The site on this target, a (2Fe-2S) ferredoxin domain-containing protein from a Planctomycetota bacterium, poses a problem of mixed chemistry. Nonpolar side chains on a helix and nearby loops lie between acidic and basic residues, so a binder has to cover a greasy surface while accommodating the charges around it.

Target sequence: MTKLVYVCDGGDCAEKGSVELFETLRAKLAEIDPKEQRLRLRKYPCFGGCEHGINITVWPDRVFYSKITANDLDDVVDNIERDAPRIERLCGHVKPDVEEILWQMLDSPY

The starting binder is a nanobody (VHH): QVQLVESGGGLVQAGGSLRLSCAASGSISRIYLMGWYRQAPGKQRELVAAIVSNGYTVYADSVKGRFTISRDNAKNTVYLQMNSLKPGDTAVYYCNLVQYEGEDLYLYWGQGTQVTVSS

Computed backbone of the complex, before any changes:
Amino acid sequence: MTKLVYVCDGGDCAEKGSVELFETLRAKLAEIDPKEQRLRLRKYPCFGGCEHGINITVWPDRVFYSKITANDLDDVVDNIERDAPRIERLCGHVKPDVEEILWQMLDSPY
Amino acid sequence: QVQLVESGGGLVQAGGSLRLSCAASGSISRIYLMGWYRQAPGKQRELVAAIVSNGYTVYADSVKGRFTISRDNAKNTVYLQMNSLKPGDTAVYYCNLVQYEGEDLYLYWGQGTQVTVSS
């Protein structure tokens, strides 16, 4: 099953380095899935939770990580690849109903 | 290119009501979300309310029970009914829209409309 990995883009996230983090993550994912057959990296606009950015989310796992820095990326990649337990220090910063906006958008057939 | 036009802002006494409107035009594709954010002087922009294409709604805790978001899909327009207004609701209110263009989500912002609540 293909996983969609989203990094927040724009606004406060860009000021915190989301563009550089996106490229670093893309390189790390390419090492383990070079043809993008299992993992697809995308950007999503920052429509909430930017104050807790940078954010990385994983669908369909419904994982929402916040306060990401480059030092977290190896752990994040391991979590995505191995279905390891969620990285609790990165969870719970964005309000659940704001997180749910994203899942409702990604679960929609249209 | 998508354009968002807000209207309905103004000056109102505490306890009063206003209804904001935001009409989307231009290259409209598959809209996933429309929402309202606000920014008071010296504060960061914050979510007020959002409505997803499937009808799911979200509200900031500070406005729950007082504000109602709704949409008119035929007009690509979102509304914010603001009741029981308080001086703390004073801010510039921005409409936004998220839509799918290909496989990616794109965000558009309006120019904002001022809401001022006098005591």
């Amino acid at each position: 099953m293909t996983k969609l990995v989203y990094v927040c883009d724009g606004g406060d996230c860009a000021e915190k380095g989301s563009v550089e983090l996106f490229e670093t993550l893309r390189a790390k994912l390419a090492e383990i899935d070079p043809k993008e057959q299992r993992l697809r990296l995308r950007k999503y606009p920052c429509f909430g939770g930017c104050e807790h950015g940078i954010n990385i989310t994983v669908w369909p796992d419904r994982v929402f990580y916040s306060k990401i820095t480059a030092n977290d990326l190896d752990d994040v990649v391991d979590n995505i690849e191995r279905d390891a337990p969620r990285i609790e220090r990165l969870c719970g910063h964005v309000k659940p109903d704001v997180e749910e906006i994203l899942w409702q958008m990604l679960d929609s057939p249209y | 290119q998508v354009q968002l036009v807000e209207s309905g802002g103004g000056l109102v006494q505490a306890g009063g009501s206003l209804r904001l409107s935001c009409a989307a035009s231009g290259s409209i594709s598959r809209i996933y979300l429309m929402g309202w954010y606000r920014q008071a002087p010296g504060k960061q922009r914050e979510l007020v309310a959002a409505i997803v294409s499937n009808g799911y709604t979200v509200y900031a805790d500070s406005v729950k029970g007082r504000f109602t978001i709704s949409r008119d899909n035929a007009k690509n327009t979102v509304y914010l009914q603001m009741n029981s207004l308080k001086p703390g609701d004073t801010a510039v209110y921005y409409c936004n829209l998220v839509q799918y263009e290909g496989e990616d989500l794109y965000l558009y912002w309006g120019q904002g409309t001022q809401v001022t609540v006098s005591s």

Residues are numbered sequentially along each chain, not by an antibody scheme. All structures and outcomes here are computed, and nothing has been measured in a laboratory. Each mutant is made from and compared with the incumbent, the best design so far. Substitutions are always in the binder.

## Mutant 1

Ala50 to Val, Tyr56 to Gln and Leu107 to Tyr are together predicted to be harmful. In the starting design, CDR2's Tyr56 lies against target Glu100, Ile101 and Gln104, Ala50 grazes Ile101, and CDR3's Leu107 rests on Pro45. Losing the ring at 56 may matter, but the mutant cannot be placed reliably.

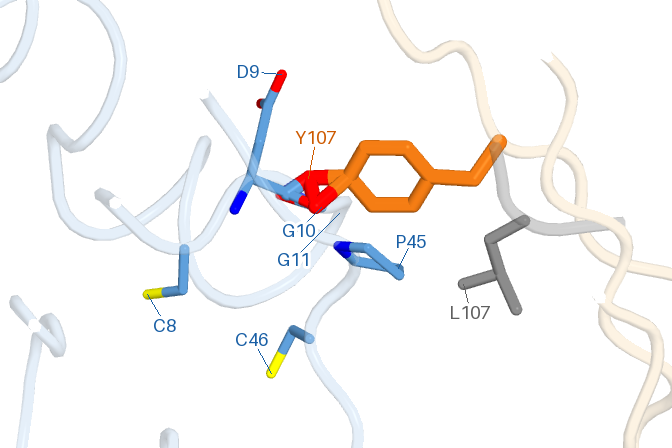
Leu107 to Tyr near target Pro45 and Cys46, with the old side chain gray, the new one orange and target residues blue. The close-ups each come from a single predicted structure, whose polar contacts are dashed; the description keeps to bonds found in a majority of the models.

## Mutant 2

With Tyr56 to Arg, Asp104 to Leu and Leu107 to Glu, the binder underperforms in silico. Charges replace two side chains that cover the target, and an acid near target Arg42 disappears. The pose is too uncertain to show which matters.

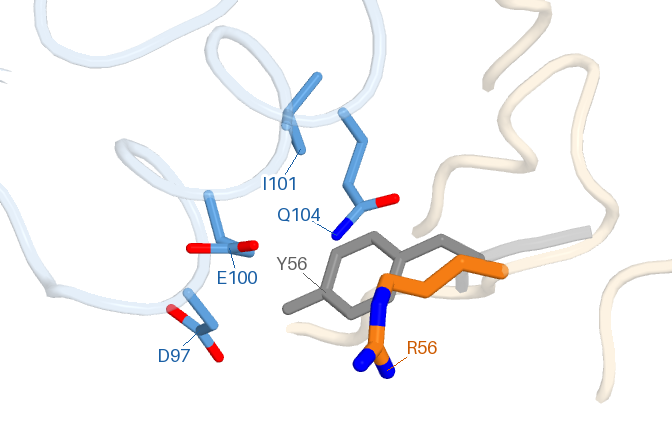
Tyr56 to Arg, overlaid on the earlier pose, near target Glu100, Ile101 and Gln104.

## Mutant 3

Val58 to Thr is predicted to be harmless, but is not kept. This CDR2 valine touches target Asp97 and Ile101. Threonine has a similar shape, though the model gives no dependable view of its contacts.

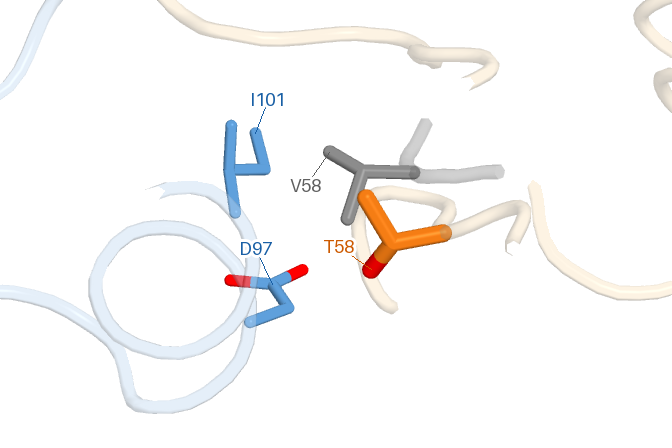
Val58 to Thr beside target Asp97 and Ile101.

## Mutant 4

Tyr32 to Asn, Met34 to Arg and Val52 to Thr leave predicted binding about the same. In CDR1, Tyr32 covers target Met105, Ser108 and Tyr110, while Met34 has no consistent partner. Val52 meets target Gln104. The mutant's placement is uncertain, and the starting design remains the incumbent.

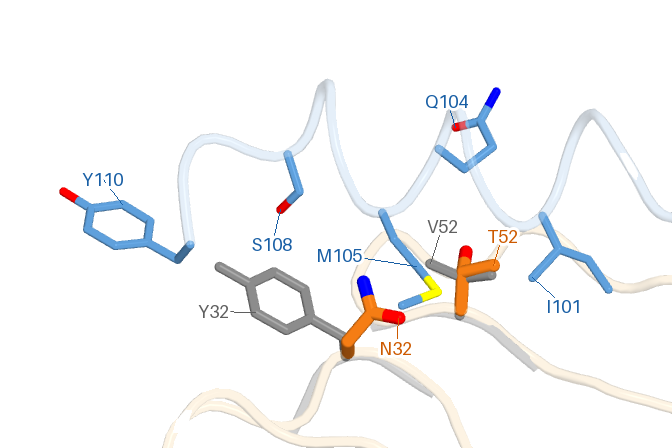
Tyr32 to Asn and Val52 to Thr, overlaid on the earlier pose, near target Gln104, Met105 and Tyr110.

## Mutant 5

Leu33 to Met with Val98 to Leu is neutral in silico and is not adopted. Leu98 keeps valine's contacts with target Pro45 and Met105. Met33 only brushes Ile101, whereas leucine lay against both Ile101 and Met105.

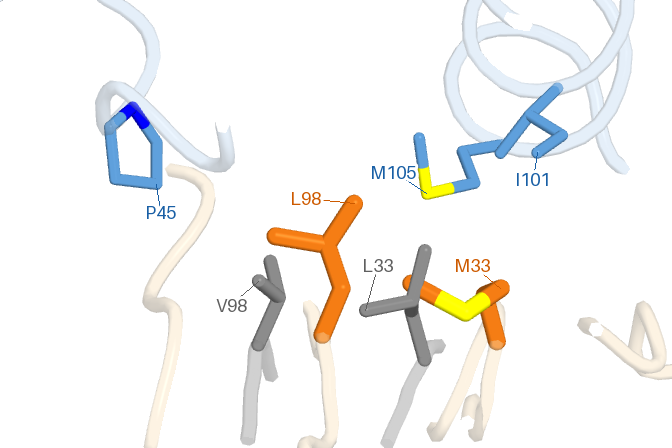
Val98 to Leu and Leu33 to Met near target Pro45, Ile101 and Met105.

## Mutant 6

Tyr32 to Asn alone is predicted to boost binding, giving a new incumbent. The ring's contacts with target Ser108 and Tyr110 give way to a hydrogen bond to the Met105 backbone, and binder Val52 now reaches Met105 too. A small amide may suit this helix end better than a bulky ring.

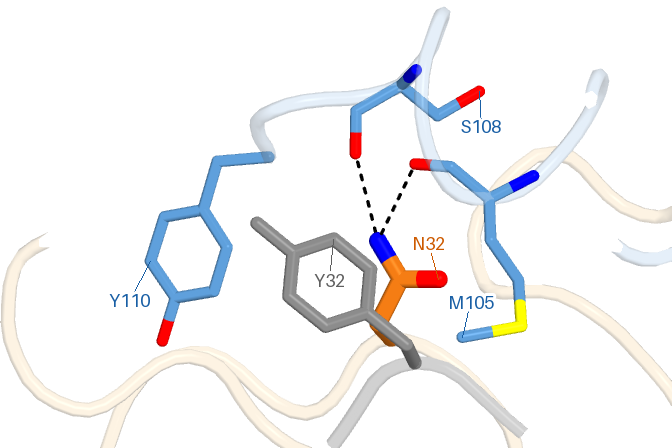
Tyr32 to Asn beside target Met105, Ser108 and Tyr110.

## Mutant 7

Combining Asn32 to Phe and Tyr56 to Leu is predicted to be very harmful. Phenylalanine cannot make the side-chain hydrogen bond to target Met105, and leucine offers no ring to Glu100 and Gln104. Either could contribute, and no trustworthy pose emerges.

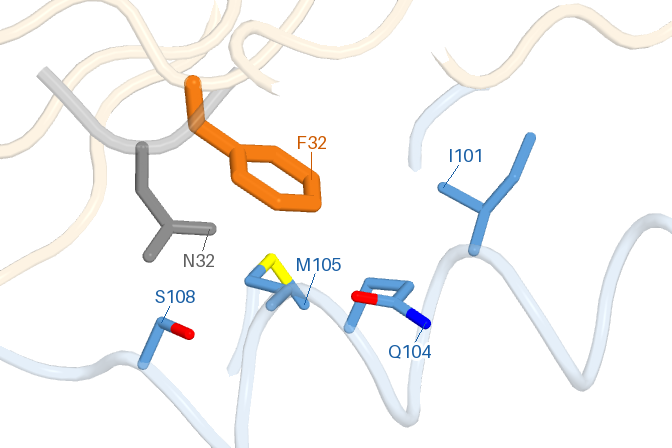
Asn32 to Phe near target Gln104, Met105 and Ser108.

## Mutant 8

Val98 to Ile, Tyr100 to Arg and Glu103 to Lys, all in CDR3, outperform the incumbent in silico by a wide margin and are carried forward. Ile98 retains target Pro45 and Met105. Where tyrosine hardly touched, Arg100 hydrogen-bonds to the backbone of target Met105 and Ser108, plausibly satisfying exposed carbonyls at the helix end.

Lys103 gives up salt bridges to target Arg40 and Arg42, but lies along Leu4, Arg42 and Trp59 and hydrogen-bonds to Tyr6 and Leu106. Binder Asp104 now pairs with Arg42, and Tyr56 bonds to the target's Asp97 backbone. No single substitution can take the credit.

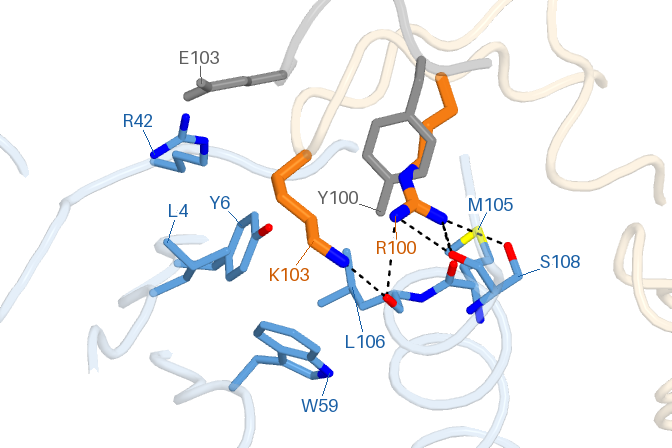
Glu103 to Lys and Tyr100 to Arg among target Leu4, Arg42, Trp59, Met105 and Ser108.

## Mutant 9

A mutant carrying Ile98 to Val, Leu105 to Trp and Leu107 to Gln is predicted to bind worse. Trp105 extends from target Pro45 to Tyr6, Tyr44, Leu102, Met105 and Leu106. Val98 trades Pro45 for Phe47, and Gln107 stays on Pro45. However, binder Arg100 loses its backbone bonds and Lys103 sits close to the like-charged target Arg42, so the extra packing may come at the neighbors' expense.

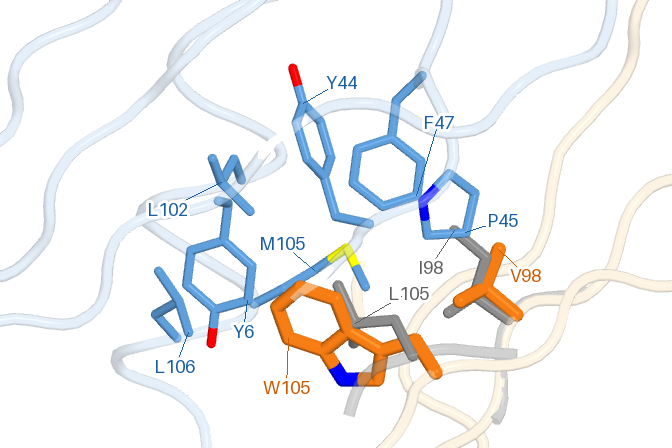
Leu105 to Trp and Ile98 to Val near target Tyr6, Pro45, Phe47 and Met105.

## Mutant 10

Arg100 to Ile plus Asp104 to Glu is predicted to be harmless, and the incumbent stands. Glu104 preserves the salt bridge to target Arg42. Ile100 replaces hydrogen bonds with packing against target Met105 and Leu106, while binder Ile31 and Leu33 gain contacts, perhaps in compensation.

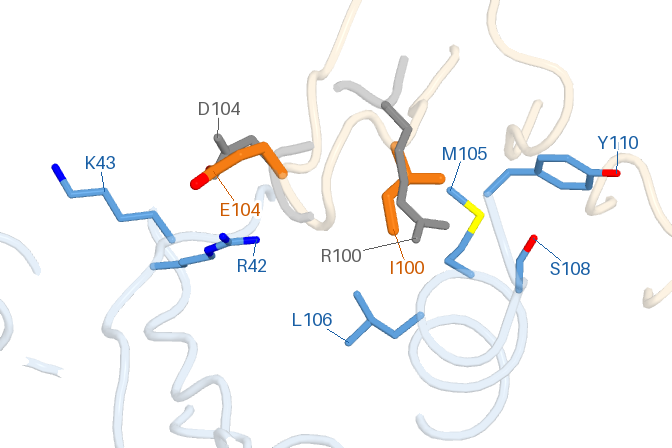
Arg100 to Ile and Asp104 to Glu near target Arg42, Met105 and Leu106.

## Mutant 11

Leu33 to Ile and Leu105 to Phe are jointly predicted to be helpful, and both are kept. Ile33 adds target Phe47 and Ile101 to its Met105 contact. Where leucine met only Pro45, Phe105 also reaches Tyr6, Tyr44, Phe47, Leu102, Met105 and Leu106. Both plausibly bury more nonpolar surface. Binder Ile31 settles on target Met105, Ser108 and Tyr110 as Asn32 draws back.

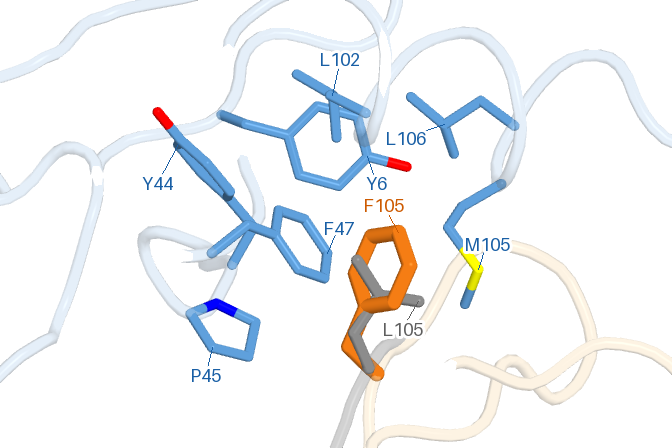
Leu105 to Phe among target Tyr6, Tyr44, Pro45, Phe47 and Leu102.

## Mutant 12

Tyr56 to Trp with Arg100 to Ser is predicted to diminish binding sharply. Trp56 keeps target Glu100 and Gln104 but loses Ile101 and the bond to Asp97. Serine seems too short to replace arginine's bonds, which in the incumbent reach the backbone of target Met105, Leu106, Ser108 and Tyr110.

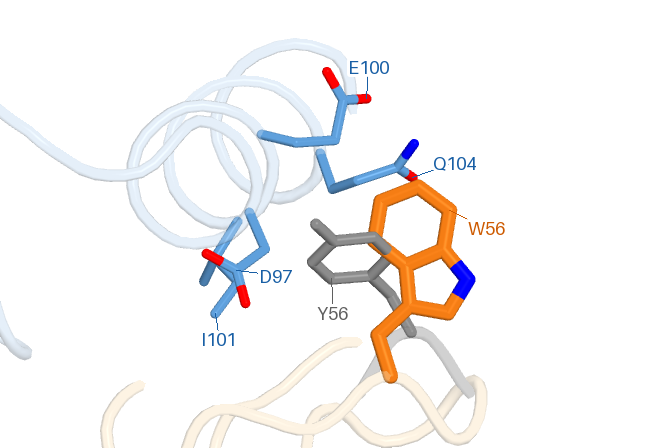
Tyr56 to Trp beside target Asp97, Glu100, Ile101 and Gln104.

## Mutant 13

Lys103 to Glu makes no appreciable difference in silico, so lysine stays. Glutamate gives up target Trp59 and Leu106 but forms salt bridges with Arg40 and Arg42. Both residues touch Leu4 and bond to Tyr6 through their backbone, which may matter more than their charge.

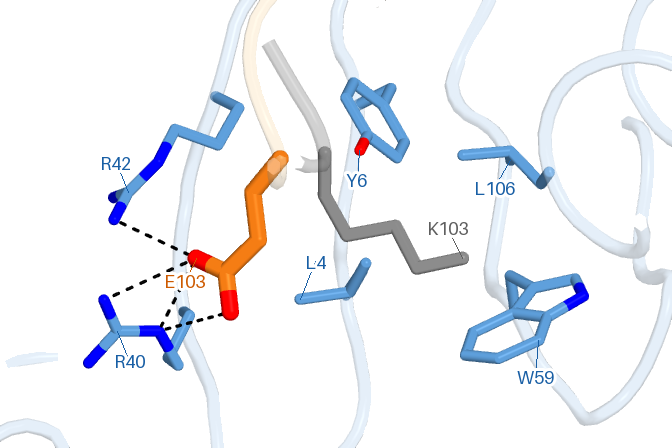
Lys103 to Glu near target Leu4, Tyr6, Arg40 and Arg42.

## Mutant 14

After Ile31 to Ala, Arg100 to Tyr and Asp104 to Asn, the nanobody is predicted to bind much worse. Ala31 keeps only target Tyr110, and Tyr100 touches Met105 and Leu106 without arginine's backbone bonds. Asn104 reduces the Arg42 salt bridge to a hydrogen bond. These losses may add up.

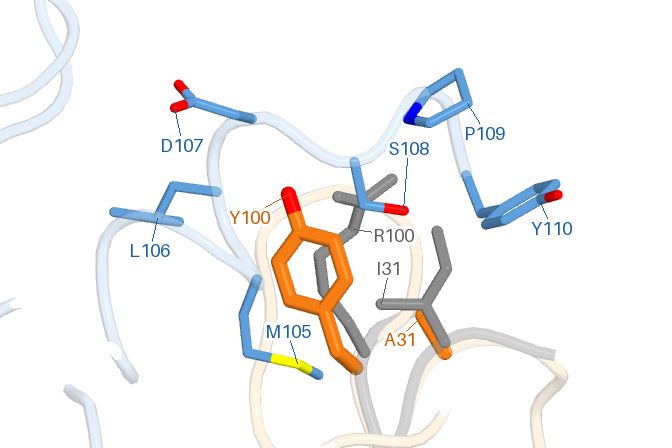
Arg100 to Tyr and Ile31 to Ala near target Met105, Leu106, Ser108 and Tyr110.

## Mutant 15

The pair Asn32 to Glu and Ile33 to Val underperforms badly in silico. Glu32, like the asparagine by now, makes only glancing contact, and may bring an unpaired charge near backbone carbonyls. The shorter Val33 loses target Phe47, and binder Ile31 comes away from Met105, Ser108 and Tyr110.

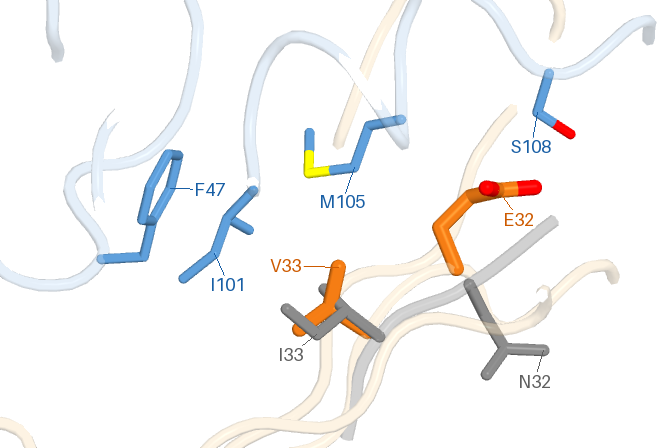
Ile33 to Val and Asn32 to Glu near target Phe47, Ile101 and Met105.

## Mutant 16

Tyr56 to Asn is predicted to be very harmful by itself. Asparagine hydrogen-bonds to target Gln104, but forfeits the Asp97 backbone bond and the packing along Glu100, Ile101 and Gln104. Tyrosine's combination of ring and hydroxyl appears to suit this helix face.

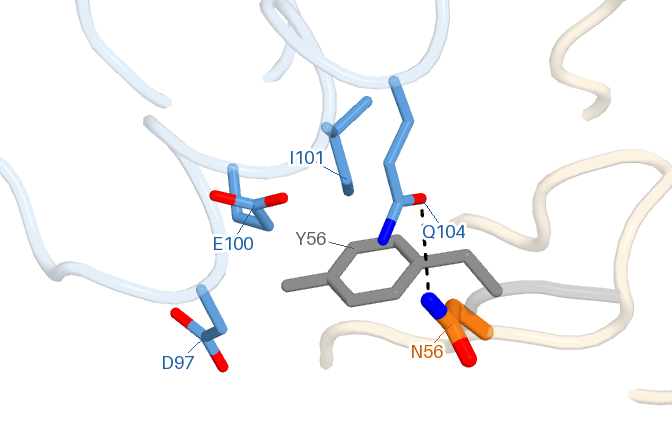
Tyr56 to Asn beside target Asp97, Glu100, Ile101 and Gln104.

## Mutant 17

Asn32 to Arg, Tyr59 to Ile and Phe105 to His are predicted to diminish binding greatly. Arg32 bonds to the backbone of target Ser108 and Tyr110, but the pose shifts and binder Ile31 loses its contacts. Ile59 drops a marginal contact with target Lys95 and Asp97. The more polar His105 retains only Pro45 and Met105, probably leaving hydrophobic surface poorly covered.

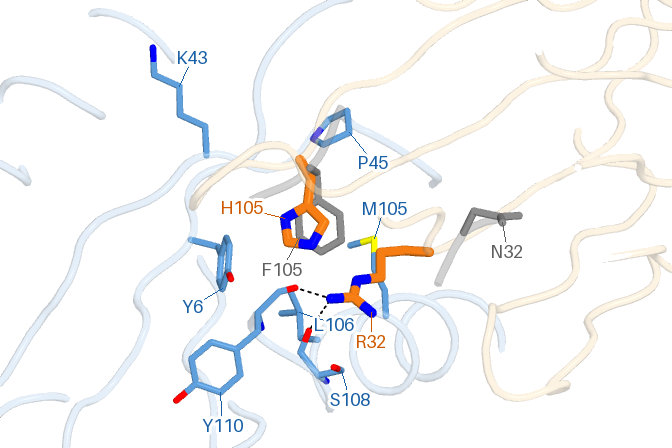
Phe105 to His and Asn32 to Arg near target Tyr6, Pro45, Met105 and Ser108.

## What the predictions favor

Mutant 11 is the best design overall, with a confidently modelled interface and far better predicted binding than the start. It carries Asn32, Ile33, Ile98, Arg100, Lys103 and Phe105.

Final sequence: QVQLVESGGGLVQAGGSLRLSCAASGSISRINIMGWYRQAPGKQRELVAAIVSNGYTVYADSVKGRFTISRDNAKNTVYLQMNSLKPGDTAVYYCNLIQREGKDFYLYWGQGTQVTVSS

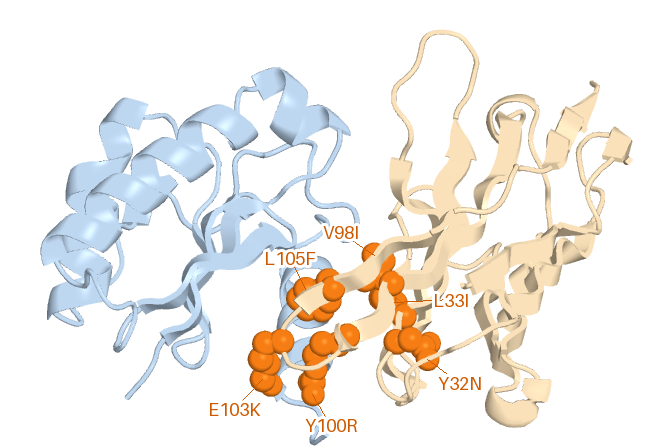
The final complex, with the target pale blue, the binder pale orange and side chains that differ from the start as orange spheres.

The predictions favor nonpolar cover for target Pro45, Phe47, Ile101 and Met105, supplied by isoleucines at binder positions 31, 33 and 98 and phenylalanine at 105. Tyrosine at 56 has the most direct support, as the partner for the helix from target Asp97 to Gln104. At the helix end, they favor a small amide at 32 and arginine at 100, although isoleucine at 100 is tolerated alongside Glu104. An acid at 104 complements target Arg42, while 103 accepts either lysine or glutamate.

The clearest thing to avoid is replacing Tyr56. Evidence from combined substitutions also argues against bulky or charged residues at 32, shorter side chains at 31 and 33, serine or tyrosine at 100, and tryptophan or histidine at 105.